# Side-chain swaps in a minibinder against a TlpA family reductase

The target, a TlpA family protein disulfide reductase from Candidatus Marinimicrobia: MHQVINRVLIFSIALFIFDGELFSQEKARRIQLSDIAGNRYDLERLLEKGPVLLDFWATWCNPCKEYFPHLERMHNKYEDNGLSIIGINEDGPRNKRKIRSFLRSLNISFPILIDETAEVMSDYGVYSLPTWFLIAKDGSIIKIHKGYIRGDEILLENEIRSLLFDSDDS

The starting minibinder, 64 residues long: MSLPDEMRRMIDRLEENEDYRADGRSFRKRLRLMEKHGAAREDFEDLHEAIREDVREMEEEERR

Predicted complex (target, then binder):
């Protein structure tokens, strides 16, 4: 009887602490978007493979051209370890030609999803570009990074490596 | 006239054209987000140029 009561109390305390931890650690909102070719993507399915880096960008985002080659390198280096890099394009409707031209000029191969209505931008509270969200496999938002200066990609890669290769191999 | 007010007028113009109404709604939402969160002037200037280009394209098509 006492052990059952103690386990219930511990379970209740863990739920409270667990709820408080979840309250302080945001979860990624649902994303269902298509790329420029019309292929559908679902963030929940991408997270089944591992962590996701969301990159909110636009062709009129001046710093985006500078860091995209670094994202392509990380895509190629870590895709087989479960990393998904996903660009969320914020140009708006009618800009698919500009998007294709941008991606082609930089040889970008990671998926670019089209947020035509800015619904995803709004759901994530994004108001400046670029903005990165690093999302763990369980959907927890680990890091939000706004803007870009040279060298930020090094810090980003360290975070990605921590998520992929941490000793917590569940 | 403030930069956001000028941008709203351009967005209104896009929404008058049925083929560009979705563009206008999309830009309006982006502008509202920037205003709500206090985006930097550079963010507004970048969006303003994107809107202007869309309006220019629309007006060229209307002249056909």
């Amino acid at each position: 009887m006492h052990q059952v009561i103690n386990r219930v109390l511990i379970f209740s305390i863990a739920l409270f602490i667990f709820d408080g931890e979840l309250f302080s650690q945001e979860k990624a909102r649902r994303i269902q978007l298509s790329d420029i070719a019309g292929n559908r993507y679902d963030l929940e399915r991408l997270l089944e493979k591992g962590p996701v880096l969301l990159d909110f960008w636009a062709t009129w985002c001046n710093p985006c051209k500078e860091y995209f080659p670094h994202l392509e390198r990380m895509h190629n280096k870590y895709e087989d370890n479960g990393l998904s890099i996903i660009g969320i394009n914020e140009d708006g409707p009618r800009n698919k030609r500009k998007i294709r031209s941008f991606l082609r000029s930089l040889n970008i191969s990671f998926p670019i999803l089209i947020d035509e209505t800015a619904e995803v931008m709004s759901d994530y509270g994004v108001y400046s570009l670029p903005t990165w969200f690093l999302i763990a496999k369980d959907g927890s938002i680990i890091k939000i990074h706004k803007g870009y200066i040279r060298g930020d990609e090094i810090l980003l890669e360290n975070e990605i490596r921590s998520l992929l290769f941490d000793s917590d191999d569940s | 006239m403030s930069l956001p007010d000028e941008m709203r007028r351009m967005i209104d113009r896009l929404e008058e054209n049925e083929d560009y109404r979705a563009d206008g709604r999309s830009f309006r939402k982006r502008l509202r987000l920037m205003e709500k969160h206090g985006a930097a002037r550079e963010d507004f200037e970048d969006l303003h140029e994107a809107i202007r280009e869309d309006v220019r394209e629309m007006e060229e098509e209307e002249r056909r």

The site consists mostly of target loops. One runs from Glu90 to Asn95 and carries the positively charged Arg94, with Lys98 in the helix beyond. Another stretch, Glu116 to Leu129, includes Ala118, Met121 and Tyr127, which offer nonpolar surface, as does the target's Trp60. The binder meets the site with its second and third helices and the loop before the second.

Nothing here is measured: both the structures and the outcomes are computed. Each design is made from, and compared with, the parent sequence, meaning the best one so far.

## p.Phe27Arg

Is p.Phe27Arg likely to be harmful to binding? Yes, it is predicted to be very harmful. Phe27, in the binder's second helix, only grazes target Asp91. Arginine hydrogen-bonds to that residue's backbone, but binder Ser26 and Arg30 lose their bonds to the backbones of target Glu116 and Glu90. An added positive charge may sit poorly beside the loop carrying target Arg94.

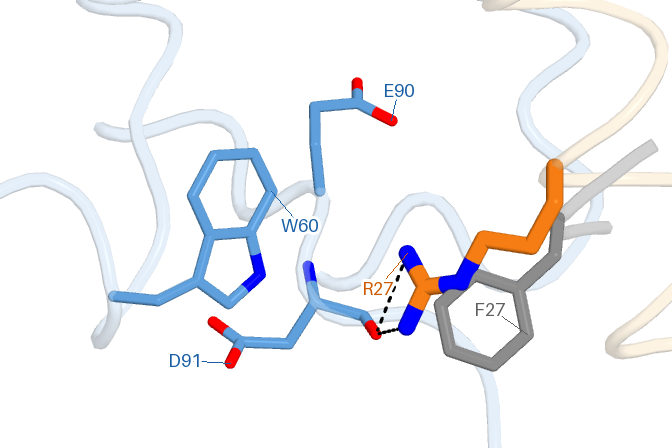
The p.Phe27Arg swap, with the old side chain in gray, the new in orange, and target Trp60, Glu90 and Asp91 in blue. In every panel, a dashed line is a polar contact in that particular model; the text follows the consensus of the predictions, so the two can differ.

## p.Asp23Gln/p.Phe27Tyr

Would p.Asp23Gln/p.Phe27Tyr disrupt binding to the target? No, it enhances predicted binding. In the binder's second helix, Asp23 forms a salt bridge with target Arg94. Glutamine gives this up, but its longer side chain, with an amide that can both donate and accept hydrogen bonds, bonds to target Asn95 and the backbones of Asp91 and Arg94. Binder Tyr27 makes only glancing contact. Glutamine seems the likelier contributor, though the swaps are not separated here. Both enter the parent sequence.

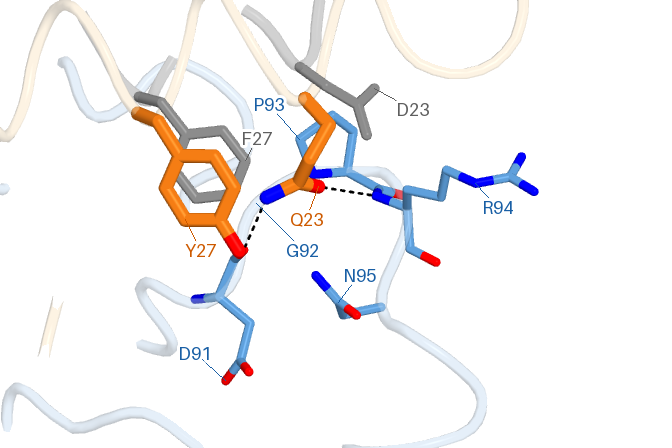
The p.Asp23Gln/p.Phe27Tyr swaps beside target Asp91 through Asn95.

## p.Gln23Asp/p.Asp54Leu

Does p.Gln23Asp/p.Asp54Leu help or hurt? It hurts, according to the prediction. Binder Asp23 regains the salt bridge to target Arg94 at the expense of glutamine's hydrogen bonds. In the binder's third helix, Leu54 cannot keep aspartate's salt bridge to target Lys98 and merely brushes Arg94. Either loss could be responsible, and neither swap is kept.

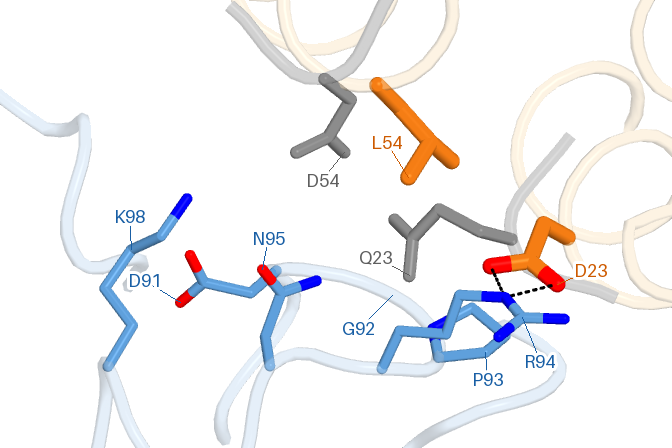
The p.Gln23Asp/p.Asp54Leu swaps with target Asp91 through Asn95 and Lys98.

## p.Gln23Lys

Is p.Gln23Lys likely to harm binding? Yes, the predicted harm is large. Lysine removes the binder amide that bonds to target Asp91, Arg94 and Asn95. The design cannot be placed reliably on the target, so its contacts are unknown, but repulsion from target Arg94 is a plausible added cost.

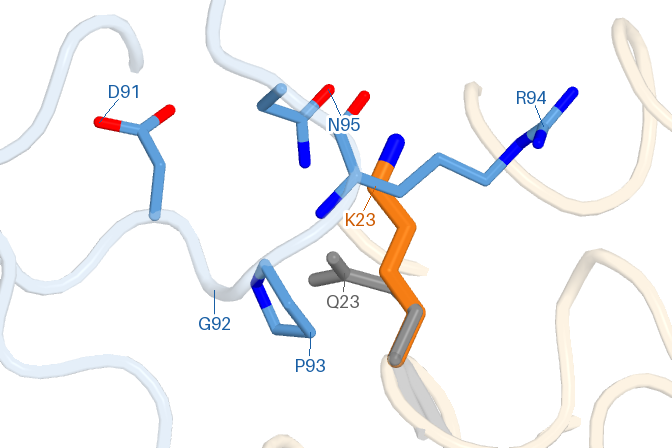
The p.Gln23Lys design laid onto the parent's pose, beside target Asp91 through Asn95.

## p.Gln23Arg/p.Glu61Gln

Would p.Gln23Arg/p.Glu61Gln disrupt binding? Yes, modelled binding is severely disrupted. The binder again trades Gln23 for a positive side chain, and its third helix loses the Glu61 charge that pairs with target Arg94. No trustworthy arrangement of the complex emerges. The resemblance to the lysine design casts suspicion on position 23.

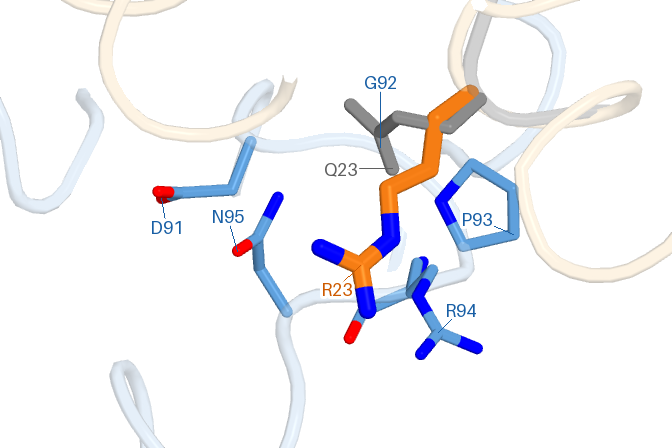
The p.Gln23Arg swap laid onto the parent's pose, with target Asp91 through Asn95.

## p.Tyr20Phe

Does p.Tyr20Phe help or hurt? Neither, as modelled. Tyr20, in a binder loop, lies against target Arg94 and hydrogen-bonds to it. Phenylalanine keeps the packing without the bond, while binder Glu57 gains a salt bridge to the same arginine. The hydroxyl appears dispensable, but the parent sequence retains tyrosine.

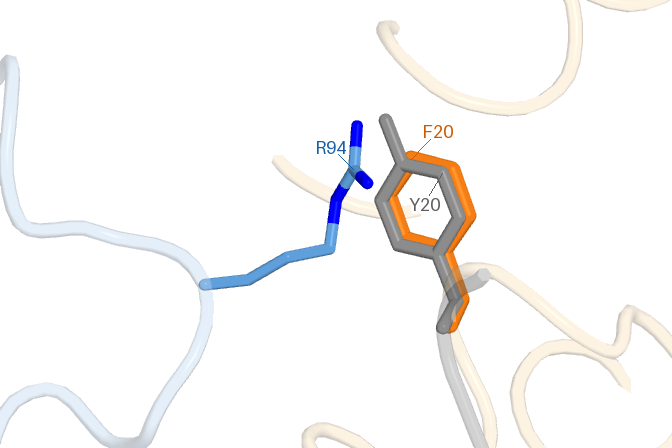
The p.Tyr20Phe swap next to target Arg94.

## p.Lys29Ile

Is p.Lys29Ile likely to be harmful? Yes, a large loss of binding is predicted. Lys29, in the binder's second helix, rests on target Ala118, whereas isoleucine meets Met121. The binder shifts, and its Asp19 and Tyr20 lose their hold on target Arg94. A branched hydrophobic side chain may find a local partner here at the cost of the wider fit.

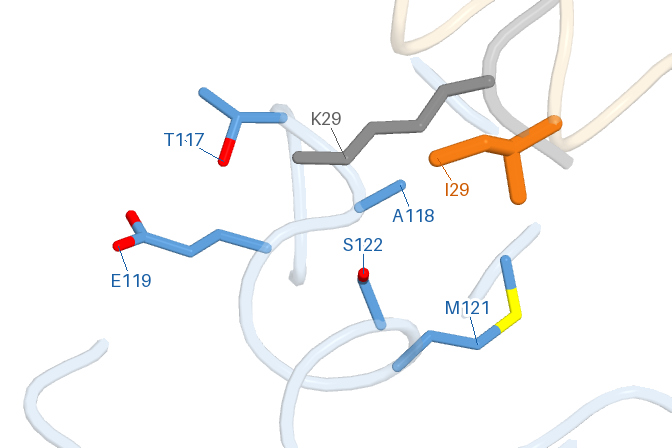
The p.Lys29Ile swap with target Thr117, Ala118, Glu119, Met121 and Ser122.

## p.Asp54Glu/p.Glu61Gln

Would p.Asp54Glu/p.Glu61Gln disrupt binding? No, computed binding looks undisturbed. On the binder's third helix, the longer Glu54 hydrogen-bonds to target Asn95 instead of pairing with Lys98, and neutral Gln61 only skims target Arg94. Binder Glu53 also loses its bridge to target Lys98. These salt bridges may be worth little, or the new bond may compensate. Neither swap is carried forward.

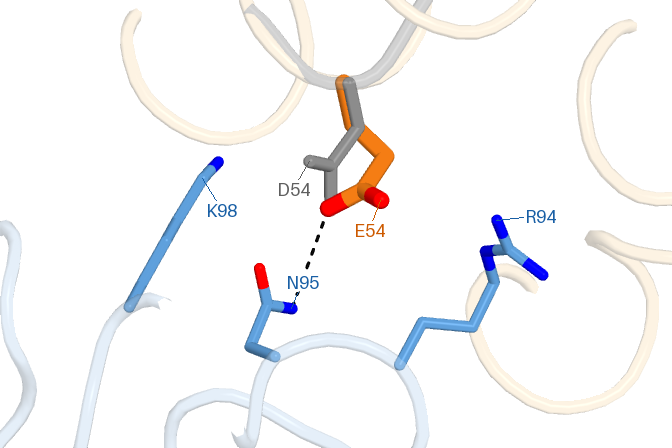
The p.Asp54Glu swap among target Arg94, Asn95 and Lys98.

## p.Ser26Val

Does p.Ser26Val help or hurt? It helps predicted binding. Ser26, in the binder's second helix, hydrogen-bonds to the backbone of target Glu116. Valine instead nestles against target Gly92, Thr117 and Ala118, and binder Lys29 gains a bond to the Thr117 backbone and contact with Met121. Closer nonpolar packing seems to outweigh the losses, which include the salt bridge from binder Arg30 to target Glu90. Val26 joins the parent sequence.

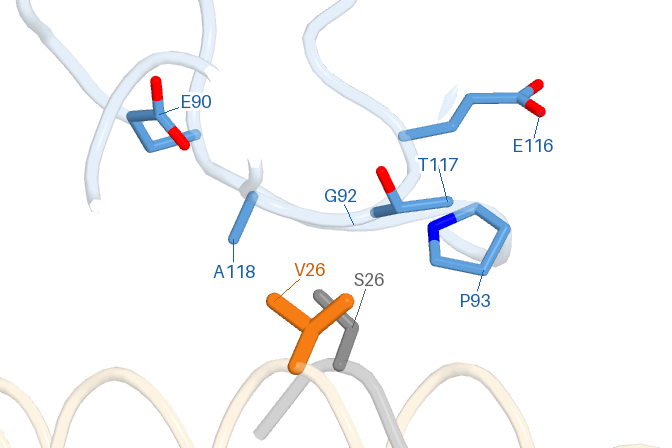
The p.Ser26Val swap with target Gly92, Pro93, Glu116, Thr117 and Ala118.

## p.Ala22Ile

Is p.Ala22Ile likely to harm binding? Yes, the prediction is far worse. Ala22, in the binder's second helix, just reaches target Pro93. Isoleucine may be too bulky beside that rigid ring, but the design's placement is too uncertain for contacts to confirm this.

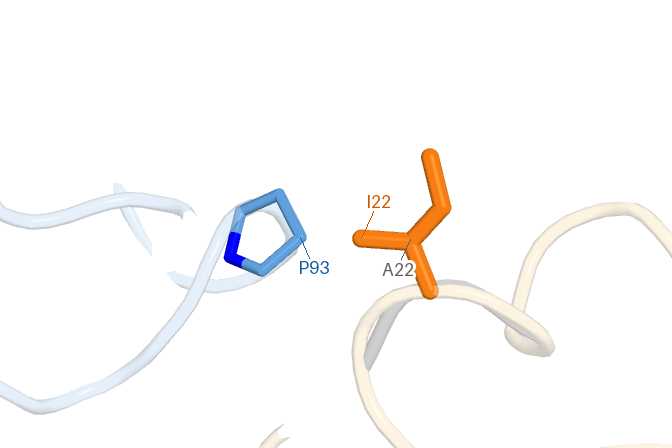
The p.Ala22Ile design laid onto the parent's pose, near target Pro93.

## p.Leu33Gln/p.Ala50Phe

Would p.Leu33Gln/p.Ala50Phe disrupt binding? Yes, strong disruption is expected. Leu33, in the binder's second helix, sits against target Met121 and Tyr127. Polar glutamine hardly engages this patch, and binder Lys29 also loses touch with Met121. On the third helix, Phe50 contacts target Trp60, as alanine does. Lost hydrophobic packing is a reasonable explanation, but the larger ring could share the blame.

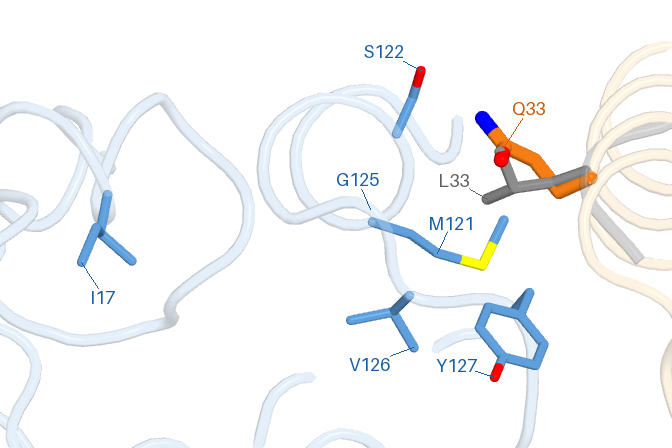
The p.Leu33Gln swap facing target Met121, Ser122, Val126 and Tyr127.

## p.Arg30His

Does p.Arg30His help or hurt? It helps, as computed. In the parent sequence, Arg30 of the second helix lies against target Trp60, Met121 and Leu129, with no salt bridge to Glu90. Histidine keeps the Trp60 and Met121 contacts and adds a hydrogen bond to the Glu90 backbone. A compact, mostly neutral ring may suit these nonpolar surroundings better than an unpaired charge. His30 is carried forward.

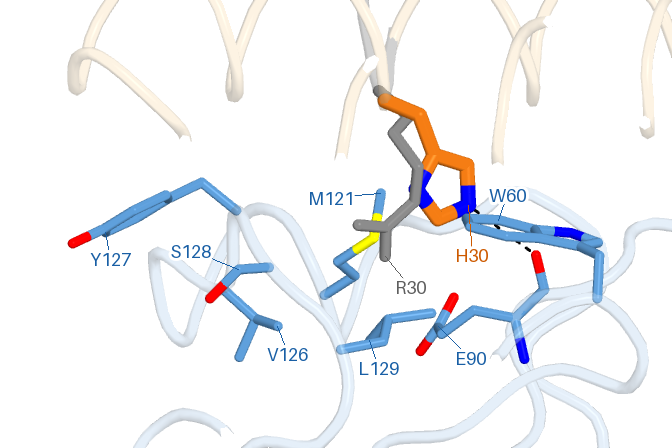
The p.Arg30His swap amid target Trp60, Glu90, Met121 and Leu129.

## p.Ala39Gly

Is p.Ala39Gly likely to be harmful? No, it is predicted to be neutral. This binder loop position only grazes target Tyr127 with either residue, so the methyl group probably adds little. Alanine stays.

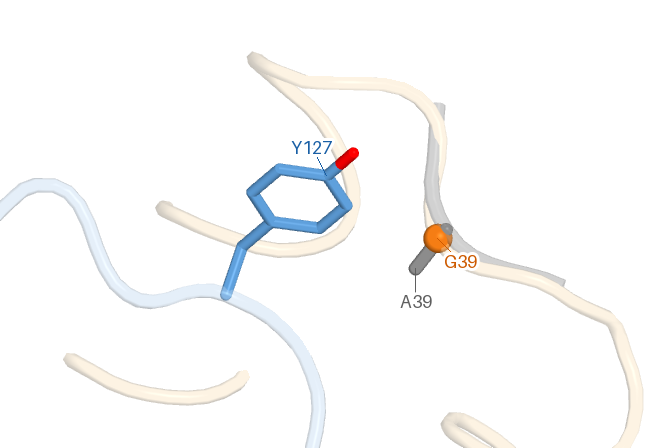
The p.Ala39Gly swap near target Tyr127.

## p.Tyr27Gly

Would p.Tyr27Gly disrupt binding? No, modelled binding looks undisturbed. Binder Tyr27 lightly brushes target Trp60, Asp91 and Asn95, and glycine makes no consistent contact. The ring seems unnecessary, which points to Gln23 for the earlier paired gain and suggests that Arg27 suffers from what it adds. The parent sequence keeps tyrosine.

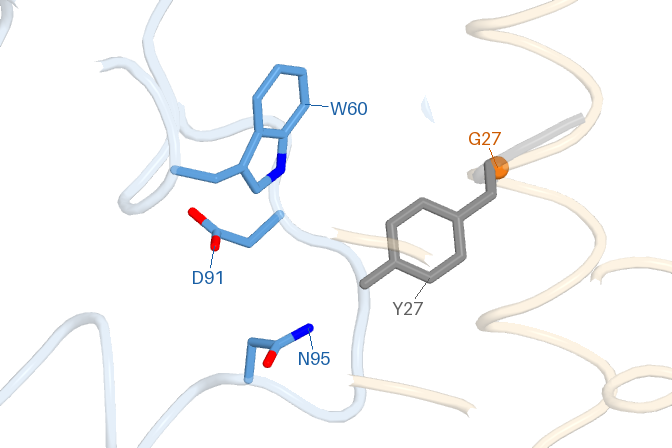
The p.Tyr27Gly swap with target Trp60, Asp91 and Asn95.

## p.Glu61Gln

Does p.Glu61Gln alone help or hurt? Neither, in the prediction. Near the end of the binder's third helix, a salt bridge to target Arg94 becomes a faint touch. Such bridges often contribute little where water competes for the charges. This result also implicates Arg23 in the earlier p.Gln23Arg/p.Glu61Gln design. Glu61 is retained.

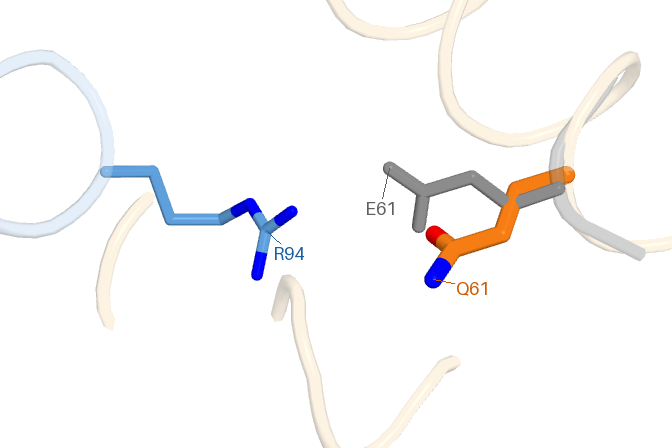
The p.Glu61Gln swap beside target Arg94.

## p.Tyr20Phe with Val26 and His30 present

Is p.Tyr20Phe likely to be harmful in this parent sequence? No, it is again predicted to be neutral. The binder's ring stays against target Arg94 without the hydrogen bond, and binder Glu57 again pairs with that arginine. Binder Lys29 loses a salt bridge to target Glu119 at no evident net cost. The swap is not kept.

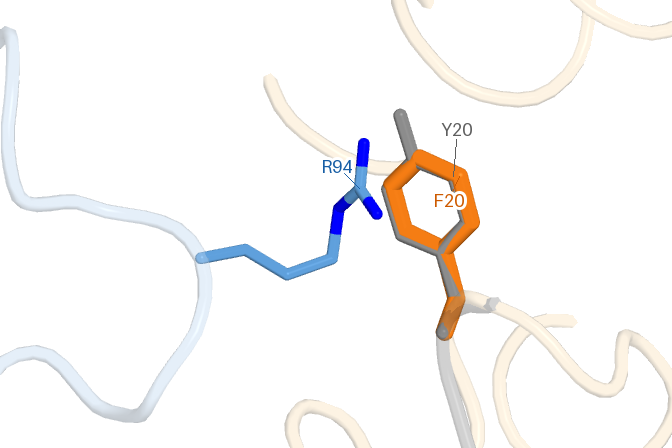
The p.Tyr20Phe swap and target Arg94.

## What does this target want from a binder?

The best design, p.Asp23Gln/p.Ser26Val/p.Phe27Tyr/p.Arg30His, has a confidently modelled interface and is predicted to bind far better than the start: MSLPDEMRRMIDRLEENEDYRAQGRVYRKHLRLMEKHGAAREDFEDLHEAIREDVREMEEEERR

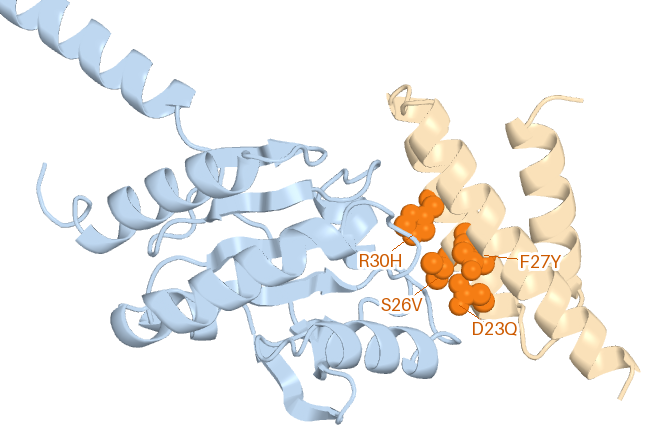
The whole final complex, with the target in pale blue, the binder in pale orange and the changed side chains as orange spheres.

The predictions favor an interface carried by the binder's second helix. They prefer a neutral amide at position 23 to hydrogen-bond with the target's Asp91 to Asn95 loop, a small hydrophobic side chain at 26 against target Gly92 and Thr117, and histidine at 30 against target Trp60 and Met121. They also favor keeping binder Lys29 along target Thr117 to Met121, and probably a hydrophobic residue at 33 against Met121 and Tyr127.

Around this core, either tyrosine or phenylalanine serves at binder position 20. The third helix covers target Trp60 and offers acidic side chains to Lys98 and Arg94, although the charge at binder position 61 looks optional, as do the side chains at 27 and 39. The predictions argue against positive charge at binder positions 23 and 27, and against isoleucine at 22 or 29.